# Fitting a helical minibinder to a STAS/SEC14 domain

On this STAS/SEC14 domain-containing protein, the binder covers two helical stretches and the strands and loops beside them. The surface is rich in leucine, isoleucine and methionine, with charged side chains among and around them.

Target sequence: MIRKLSTSTENIIEYEVDDTLTEEENKEVLDELKTVINQYGKIKILVRLNEMAGVELSAIDDRLAFTKEHLSDIEKYAIVSDGNLTEYISKLADKMTEMDMRHFAKDEEKIARSWIRD

The minibinder has 72 residues and meets this surface with two helices.

Starting sequence: SLQQQLDAEEEAAIAKYSALAAAAAKTYPKSVANSLAQIYELEFIDEFFRLRRKYRELDEAQNGGGGKKKHQ

The predicted pose of the binder on its target:
């Protein structure tokens, strides 16, 4: 389950993932991102990942292909989540040099939203 | 060509991380597998940028670092 948040505007797209993202939902999200990229050139993304968030296995190939074609079009990427892998996500995001990616705790979402808009 | 080599490495990386996600889904409960797939996507993103940087630098070294083409 994924929904676009009402805080989305122009080239800033914000989502909530509440359960496993289906292949159909993933296709809709990727098509929307391509549309905004075509309109604005570069985009900024915030994703709120709830505890059971994830992606259906059948959608992985489409997501990796999207990354190959469009990752350089993403200027900022905020991951808002709590979980056992939070520290790992933070360390990996710190190593990224070509995209400004950051991890935020769920109680830091307002900080993440402010950062994405800087 | 350098472009053909980059394409091959990118496809290999896609296959690698797709297989890792598939294996996690078969091995672990759904919540764990979903977390691992998310991690694998992030690792792929890092690898993808690394590959593009590597081949940009190789191309620059082969062509004198300027990207200039001889016209004559």
């Amino acid at each position: 389950m994924i929904r676009k948040l009402s805080t989305s505007t122009e080239n800033i797209i914000e989502y909530e993932v509440d359960d496993t993202l289906t292949e159909e939902e993933n296709k809709e999200v990727l098509d929307e991102l391509k549309t905004v990229i075509n309109q604005y050139g570069k985009i900024k993304i915030l994703v709120r990942l709830n505890e059971m968030a994830g992606v259906e296995l059948s959608a992985i190939d489409d997501r990796l292909a999207f990354t190959k074609e469009h990752l350089s079009d993403i200027e900022k990427y905020a991951i808002v989540s709590d979980g056992n892998l939070t520290e790992y996500i933070s360390k990996l995001a710190d190593k990224m040099t070509e995209m400004d990616m950051r991890h935020f705790a769920k109680d830091e979402e307002k900080i993440a939203r402010s950062w994405i808009r800087d | 060509s350098l472009q053909q080599q980059l394409d091959a490495e990118e496809e290999a990386a896609i296959a690698k991380y797709s297989a890792l996600a598939a294996a996690a889904a078969k091995t672990y409960p759904k919540s764990v597998a979903n977390s691992l797939a998310q991690i694998y996507e992030l690792e792929f993103i890092d690898e993808f940028f690394r590959l593009r940087r590597k081949y940009r630098e190789l191309d620059e070294a082969q062509n004198g670092g300027g990207g200039k083409k001889k016209h004559q």

Each variant is compared with the reference, the best design up to that point. All structures and outcomes here are computed, by predicting each complex and scoring its interface, and none is measured.

## 1. What does threonine do at position 37?

A37T is predicted to boost binding and becomes the reference. Alanine on the binder's second helix only grazes target I60, whereas the larger, branched threonine rests against it. Binder Q38 also gains a hydrogen bond to the backbone of target A53, so a closer local fit may explain the gain.

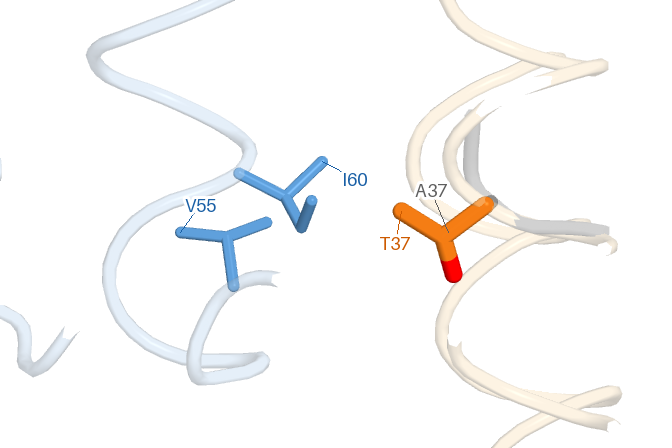
A37T near target V55 and I60, with the old side chain gray, the new one orange and target residues blue. Dashes in these pictures mark polar contacts in a single prediction; the discussion ignores those that don't recur across predictions.

## 2. How does tryptophan compare with glutamate at 41?

E41W leaves computed binding about level, and the reference stands. The second-helix glutamate forms a salt bridge with target R63. Tryptophan instead lies against target R63 and Y77 and hydrogen-bonds to T67. Elsewhere, binder N34 gains contacts while K30 loses its own, so gains and losses may cancel.

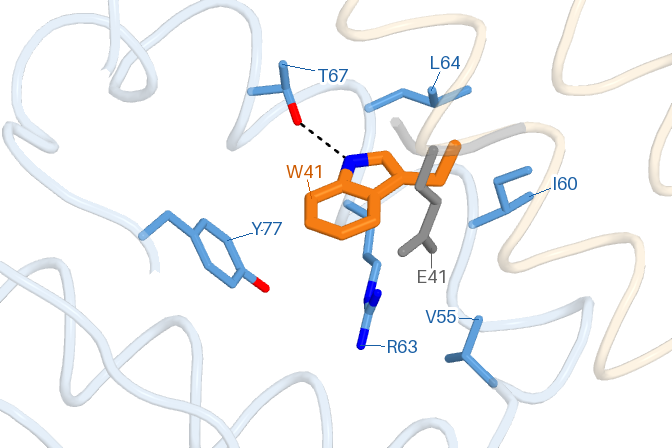
E41W among target residues including R63, T67 and Y77.

## 3. What if 11 becomes aromatic and 44 charged?

E11F/F44R brings a large predicted loss and is dropped. In the reference, binder E11 pairs with target K68, and binder F44 sits against target L64 and T67. The variant cannot be placed reliably, so its contacts are unknown. Removing a salt bridge or burying a charge beside leucine could each be costly.

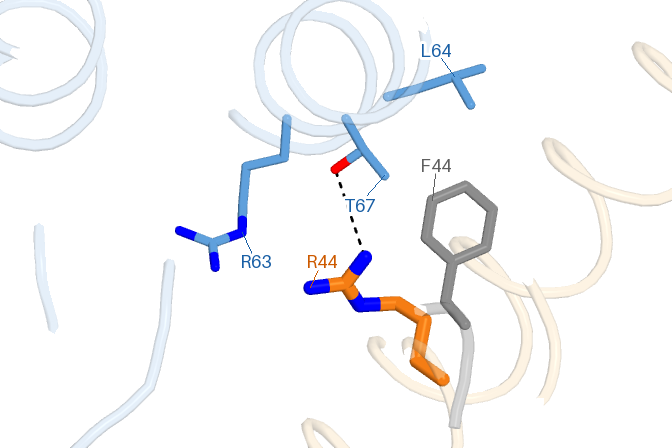
F44R with target R63, L64 and T67.

## 4. What comes of glutamine at 22 and aspartate at 41?

A22Q/E41D scores much like the reference and is not kept. Glutamine on the first helix touches target L57 as alanine does, and the shorter aspartate still forms the salt bridge with target R63. Both positions keep their roles, which may be why contact shifts elsewhere matter little.

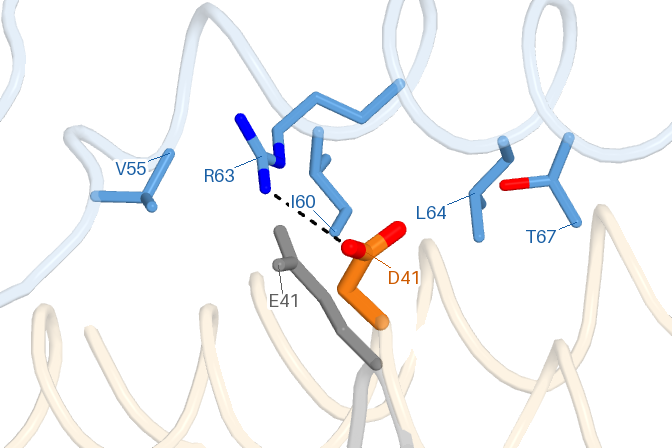
E41D with target residues including I60, R63 and L64.

## 5. What happens when the alanines at 21 and 22 grow?

With A21I/A22K, computed binding goes up sharply, and both replacements join the reference. On the first helix, isoleucine offers target I60 more hydrophobic surface than alanine. Lysine trades alanine's contact with target L57 for a salt bridge to target D61. Either or both could drive the gain, which comes even though binder T37 and Q38 lose the contacts acquired in variant 1.

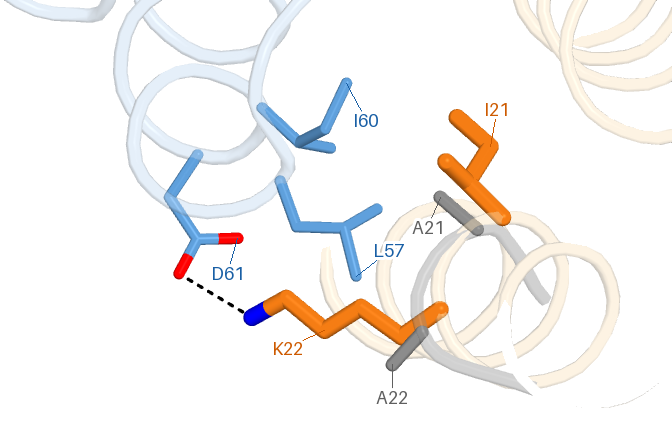
A21I/A22K beside target L57, I60 and D61.

## 6. How do proline at 38 and lysine at 53 fare?

Q38P/R53K is inferior by the score and is set aside. Binder Q38 nestles against target L49 and I89, and binder R53 pairs with target E98. Neither new residue holds a lasting contact. Proline may also disturb the second helix, since it cannot donate a backbone hydrogen bond, but the two effects cannot be separated.

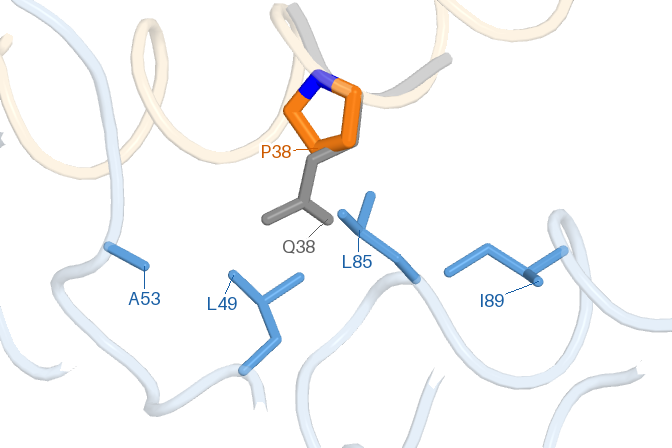
Q38P with target L49, A53, L85 and I89.

## 7. What about isoleucine at 42 and histidine at 49?

L42I/F49H makes no clear difference to predicted binding, so the reference stays. Binder position 42 keeps target L92 and M101 but loses I89, while position 49 keeps target L71 and E98 but loses M99. Binder I39 picks up target I89, perhaps compensating within the same hydrophobic patch.

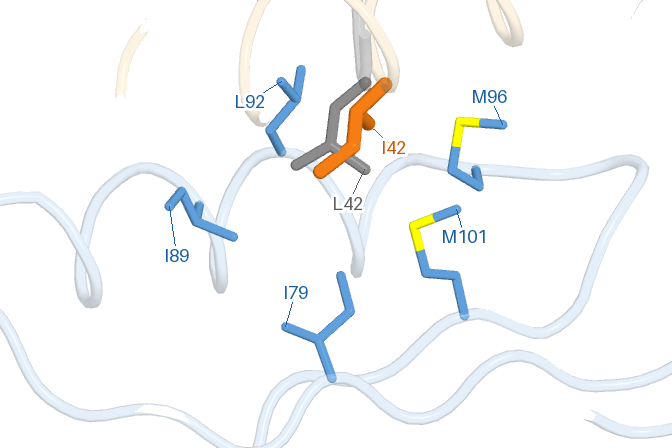
L42I amid target I79, I89, L92, M96 and M101.

## 8. What does lysine do at position 31?

S31K roughly ties with the reference by the score and is not adopted. Serine has no steady partner, whereas lysine reaches target M52 and forms a salt bridge with target E51. The bridge between binder R53 and target E98 disappears, possibly offsetting the new one.

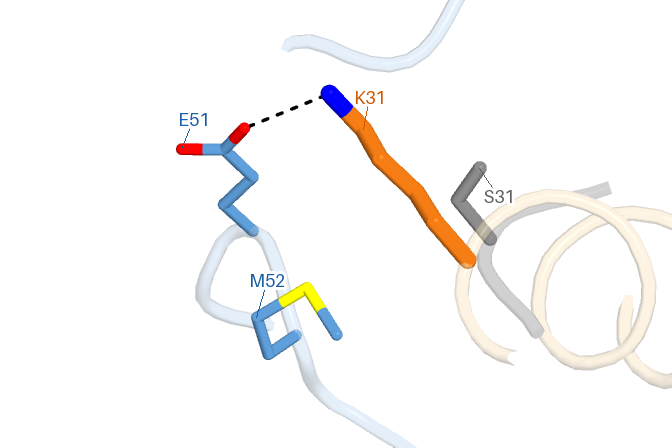
S31K beside target E51 and M52.

## 9. What if both 41 and 43 turn aromatic?

By the model, E41W/E43Y is less likely to bind, and both glutamates stay. Tryptophan exchanges the salt bridge to target R63 for contacts with target T67, Y77 and M101. Tyrosine preserves the hydrogen bond to target Y88 and adds packing against Y88 and L92. These contacts do not explain the loss. E41W alone is neutral in variant 2, which casts suspicion on tyrosine or the combination, though the reference differs.

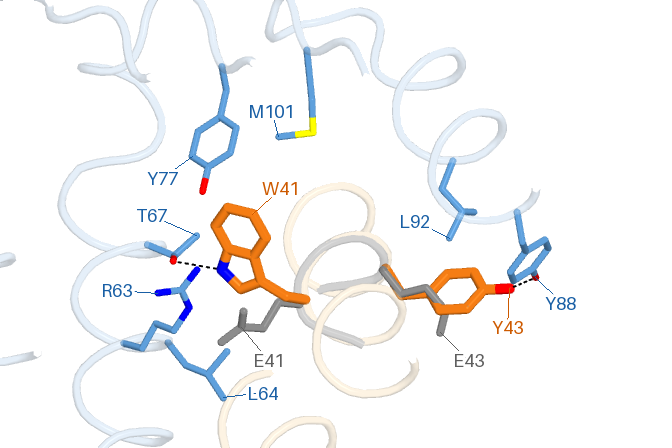
E41W/E43Y with target residues including R63, T67, Y77 and Y88.

## 10. How do tyrosine at 18 and aspartate at 53 behave?

S18Y/R53D is predicted to diminish binding greatly and is discarded. Tyrosine replaces serine's hydrogen bond to target D61 with packing against target I60 and D61, and binder K22, K30 and E43 lose polar links. Aspartate puts a negative charge near target E98, where arginine forms a salt bridge. Repulsion plausibly contributes to the loss.

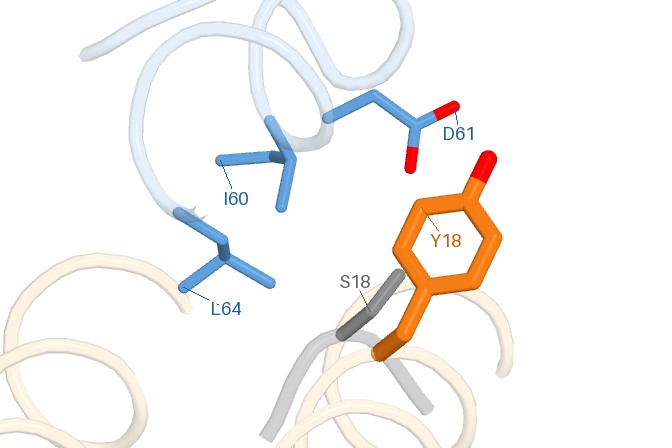
S18Y with target I60, D61 and L64.

## 11. What follows from alanine at position 30?

K30A leaves predicted binding essentially unchanged, and the reference keeps its lysine. Alanine gives up a salt bridge to target D19 and a hydrogen bond to target T20. These loop contacts seem to contribute little, perhaps because water competes for the same polar groups.

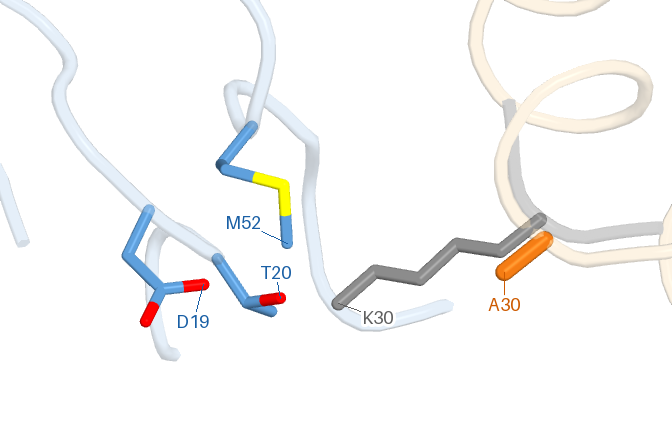
K30A near target D19, T20 and M52.

## 12. How does tryptophan fare at position 34?

Computed binding goes down with N34W, so asparagine stays. It hydrogen-bonds to the backbone of target A53 and touches G54. Tryptophan spreads over target T20, M52, A53 and G54 without that bond, and binder K30 loses its partners. Since K30A is tolerated, the missing backbone bond or the ring's bulk seems the likelier cause.

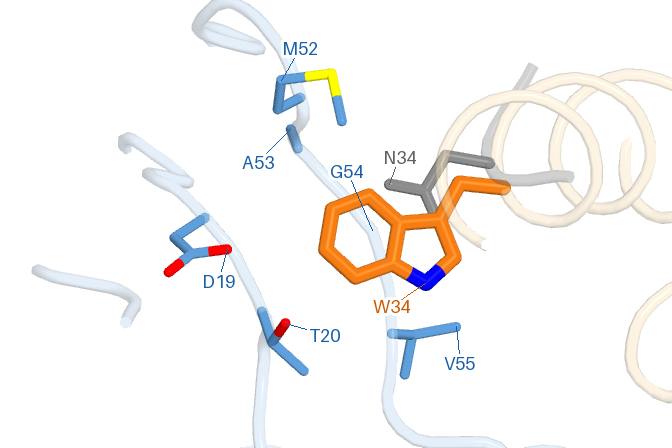
N34W with target residues including T20, M52, A53 and G54.

## 13. What do valine at 39 and tyrosine at 52 bring?

I39V/R52Y gives a predicted loss and is not retained. The smaller valine keeps target Y88 but no longer reaches L85. Tyrosine loses arginine's hydrogen bond to the backbone of target K68 and finds no stable substitute. Either change along the second helix could be responsible.

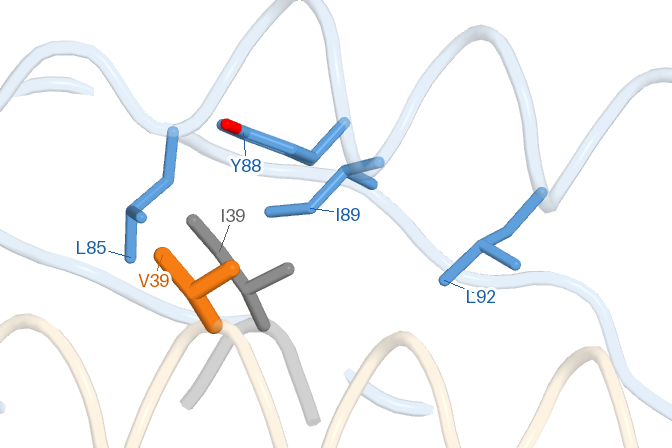
I39V with target L85, Y88, I89 and L92.

## 14. What about arginine at 22 and valine at 31?

K22R/S31V is on a par with the reference by the score and does not replace it. Arginine maintains lysine's salt bridge to target D61, suggesting that either positive side chain serves. Valine adds a contact with target M52 that serine lacks, without evident benefit.

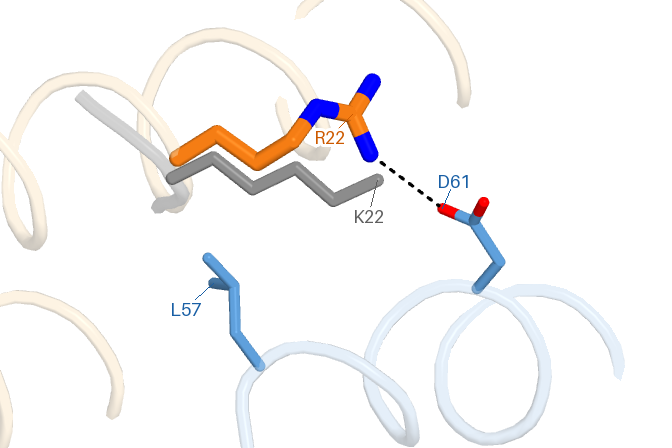
K22R beside target L57 and D61.

## 15. What does glycine do at position 41?

E41G is predicted to diminish binding and is dropped. The salt bridge to target R63 vanishes, although binder D46 gains one with target K95. Tryptophan and aspartate are tolerated in variants 2 and 4, so this position may need a side chain that reaches the target more than it needs a charge. Glycine could also loosen the helix.

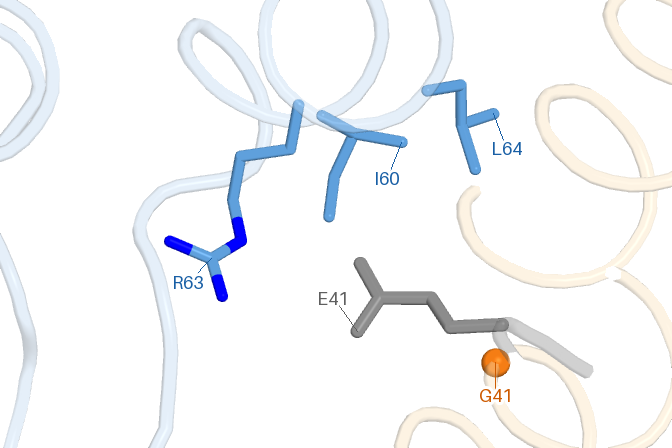
E41G with target I60, R63 and L64.

## 16. How do asparagine at 11 and leucine at 48 fare?

E11N/F48L is far superior by the score and becomes the reference. Asparagine hydrogen-bonds to target K68 in place of glutamate's salt bridge, and binder D7 takes over the charge pairing. Leucine retains phenylalanine's contacts with target K68 and L71 and adds T67. Binder L42 and E43 also reach target I79 and L92, respectively. The helices may be seating more snugly, though neither replacement can take sole credit.

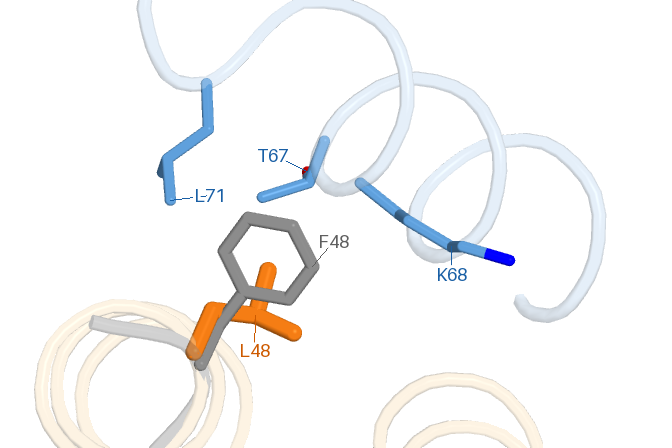
F48L against target T67, K68 and L71.

## 17. How does arginine compare with lysine at 30?

With K30R, computed binding holds steady, and the reference is unchanged. Arginine keeps lysine's links to target D19 and T20, and adds packing and a backbone hydrogen bond at target M52. Together with K30A, this suggests that contacts from this position carry little weight.

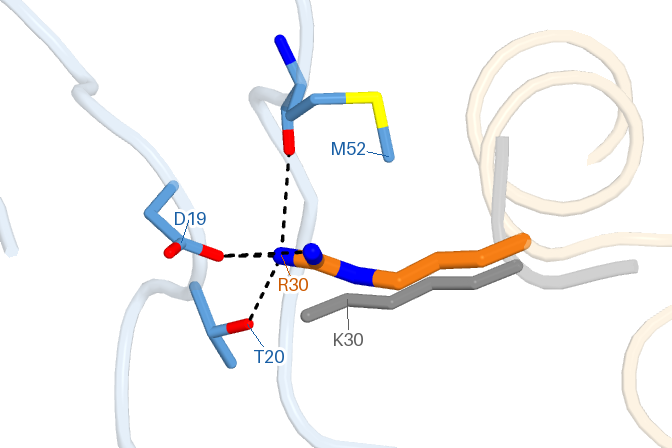
K30R near target D19, T20 and M52.

## 18. What comes of tyrosine at 18 and valine at 49?

S18Y/F49V is about as likely to bind as the reference, by the model, and is not kept. Tyrosine again trades a hydrogen bond for packing at target I60 and D61, and binder K22 loses its salt bridge. Valine retains target E98 but lets go of L71 and M99. Tolerance of these losses points toward R53D as the main problem in variant 10, although the backgrounds differ.

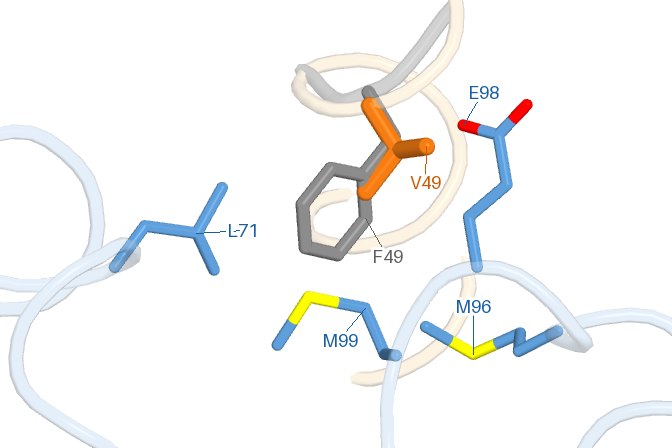
F49V with target L71, M96, E98 and M99.

## What does this target want from a binder?

The best design is variant 16, which carries E11N/A21I/A22K/A37T/F48L. It is predicted to bind far better than the start, and its interface is modelled with confidence.

Final sequence: SLQQQLDAEENAAIAKYSALIKAAAKTYPKSVANSLTQIYELEFIDELFRLRRKYRELDEAQNGGGGKKKHQ

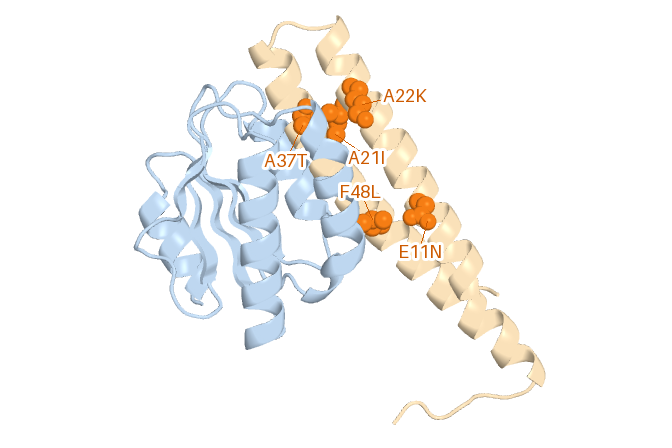
The final complex, with the target pale blue, the binder pale orange and side chains that differ from the start as orange spheres.

The predictions favor a hydrophobic face on the binder's second helix. Binder I39 and L42 cover the target patch around L85, Y88, I89 and L92, while binder F44, I45 and L48 cover target L64, T67 and L71. On the first helix, the favored combinations place isoleucine at 21 against target I60, a positive residue at 22 near target D61, and polar partners at 7 and 11 around target K68. The large gains come from pairs of replacements, so individual shares remain uncertain.

The model also favors threonine over alanine at binder position 37, asparagine at 34, and a side chain at 41 that reaches the target. Binder Q38, E43 and R52 appear worth keeping, while positions 30, 31 and 49 tolerate variety. The predictions argue against tryptophan at 34 and glycine at 41 and, less directly, against proline at 38, arginine at 44 and an acid at 53 facing target E98.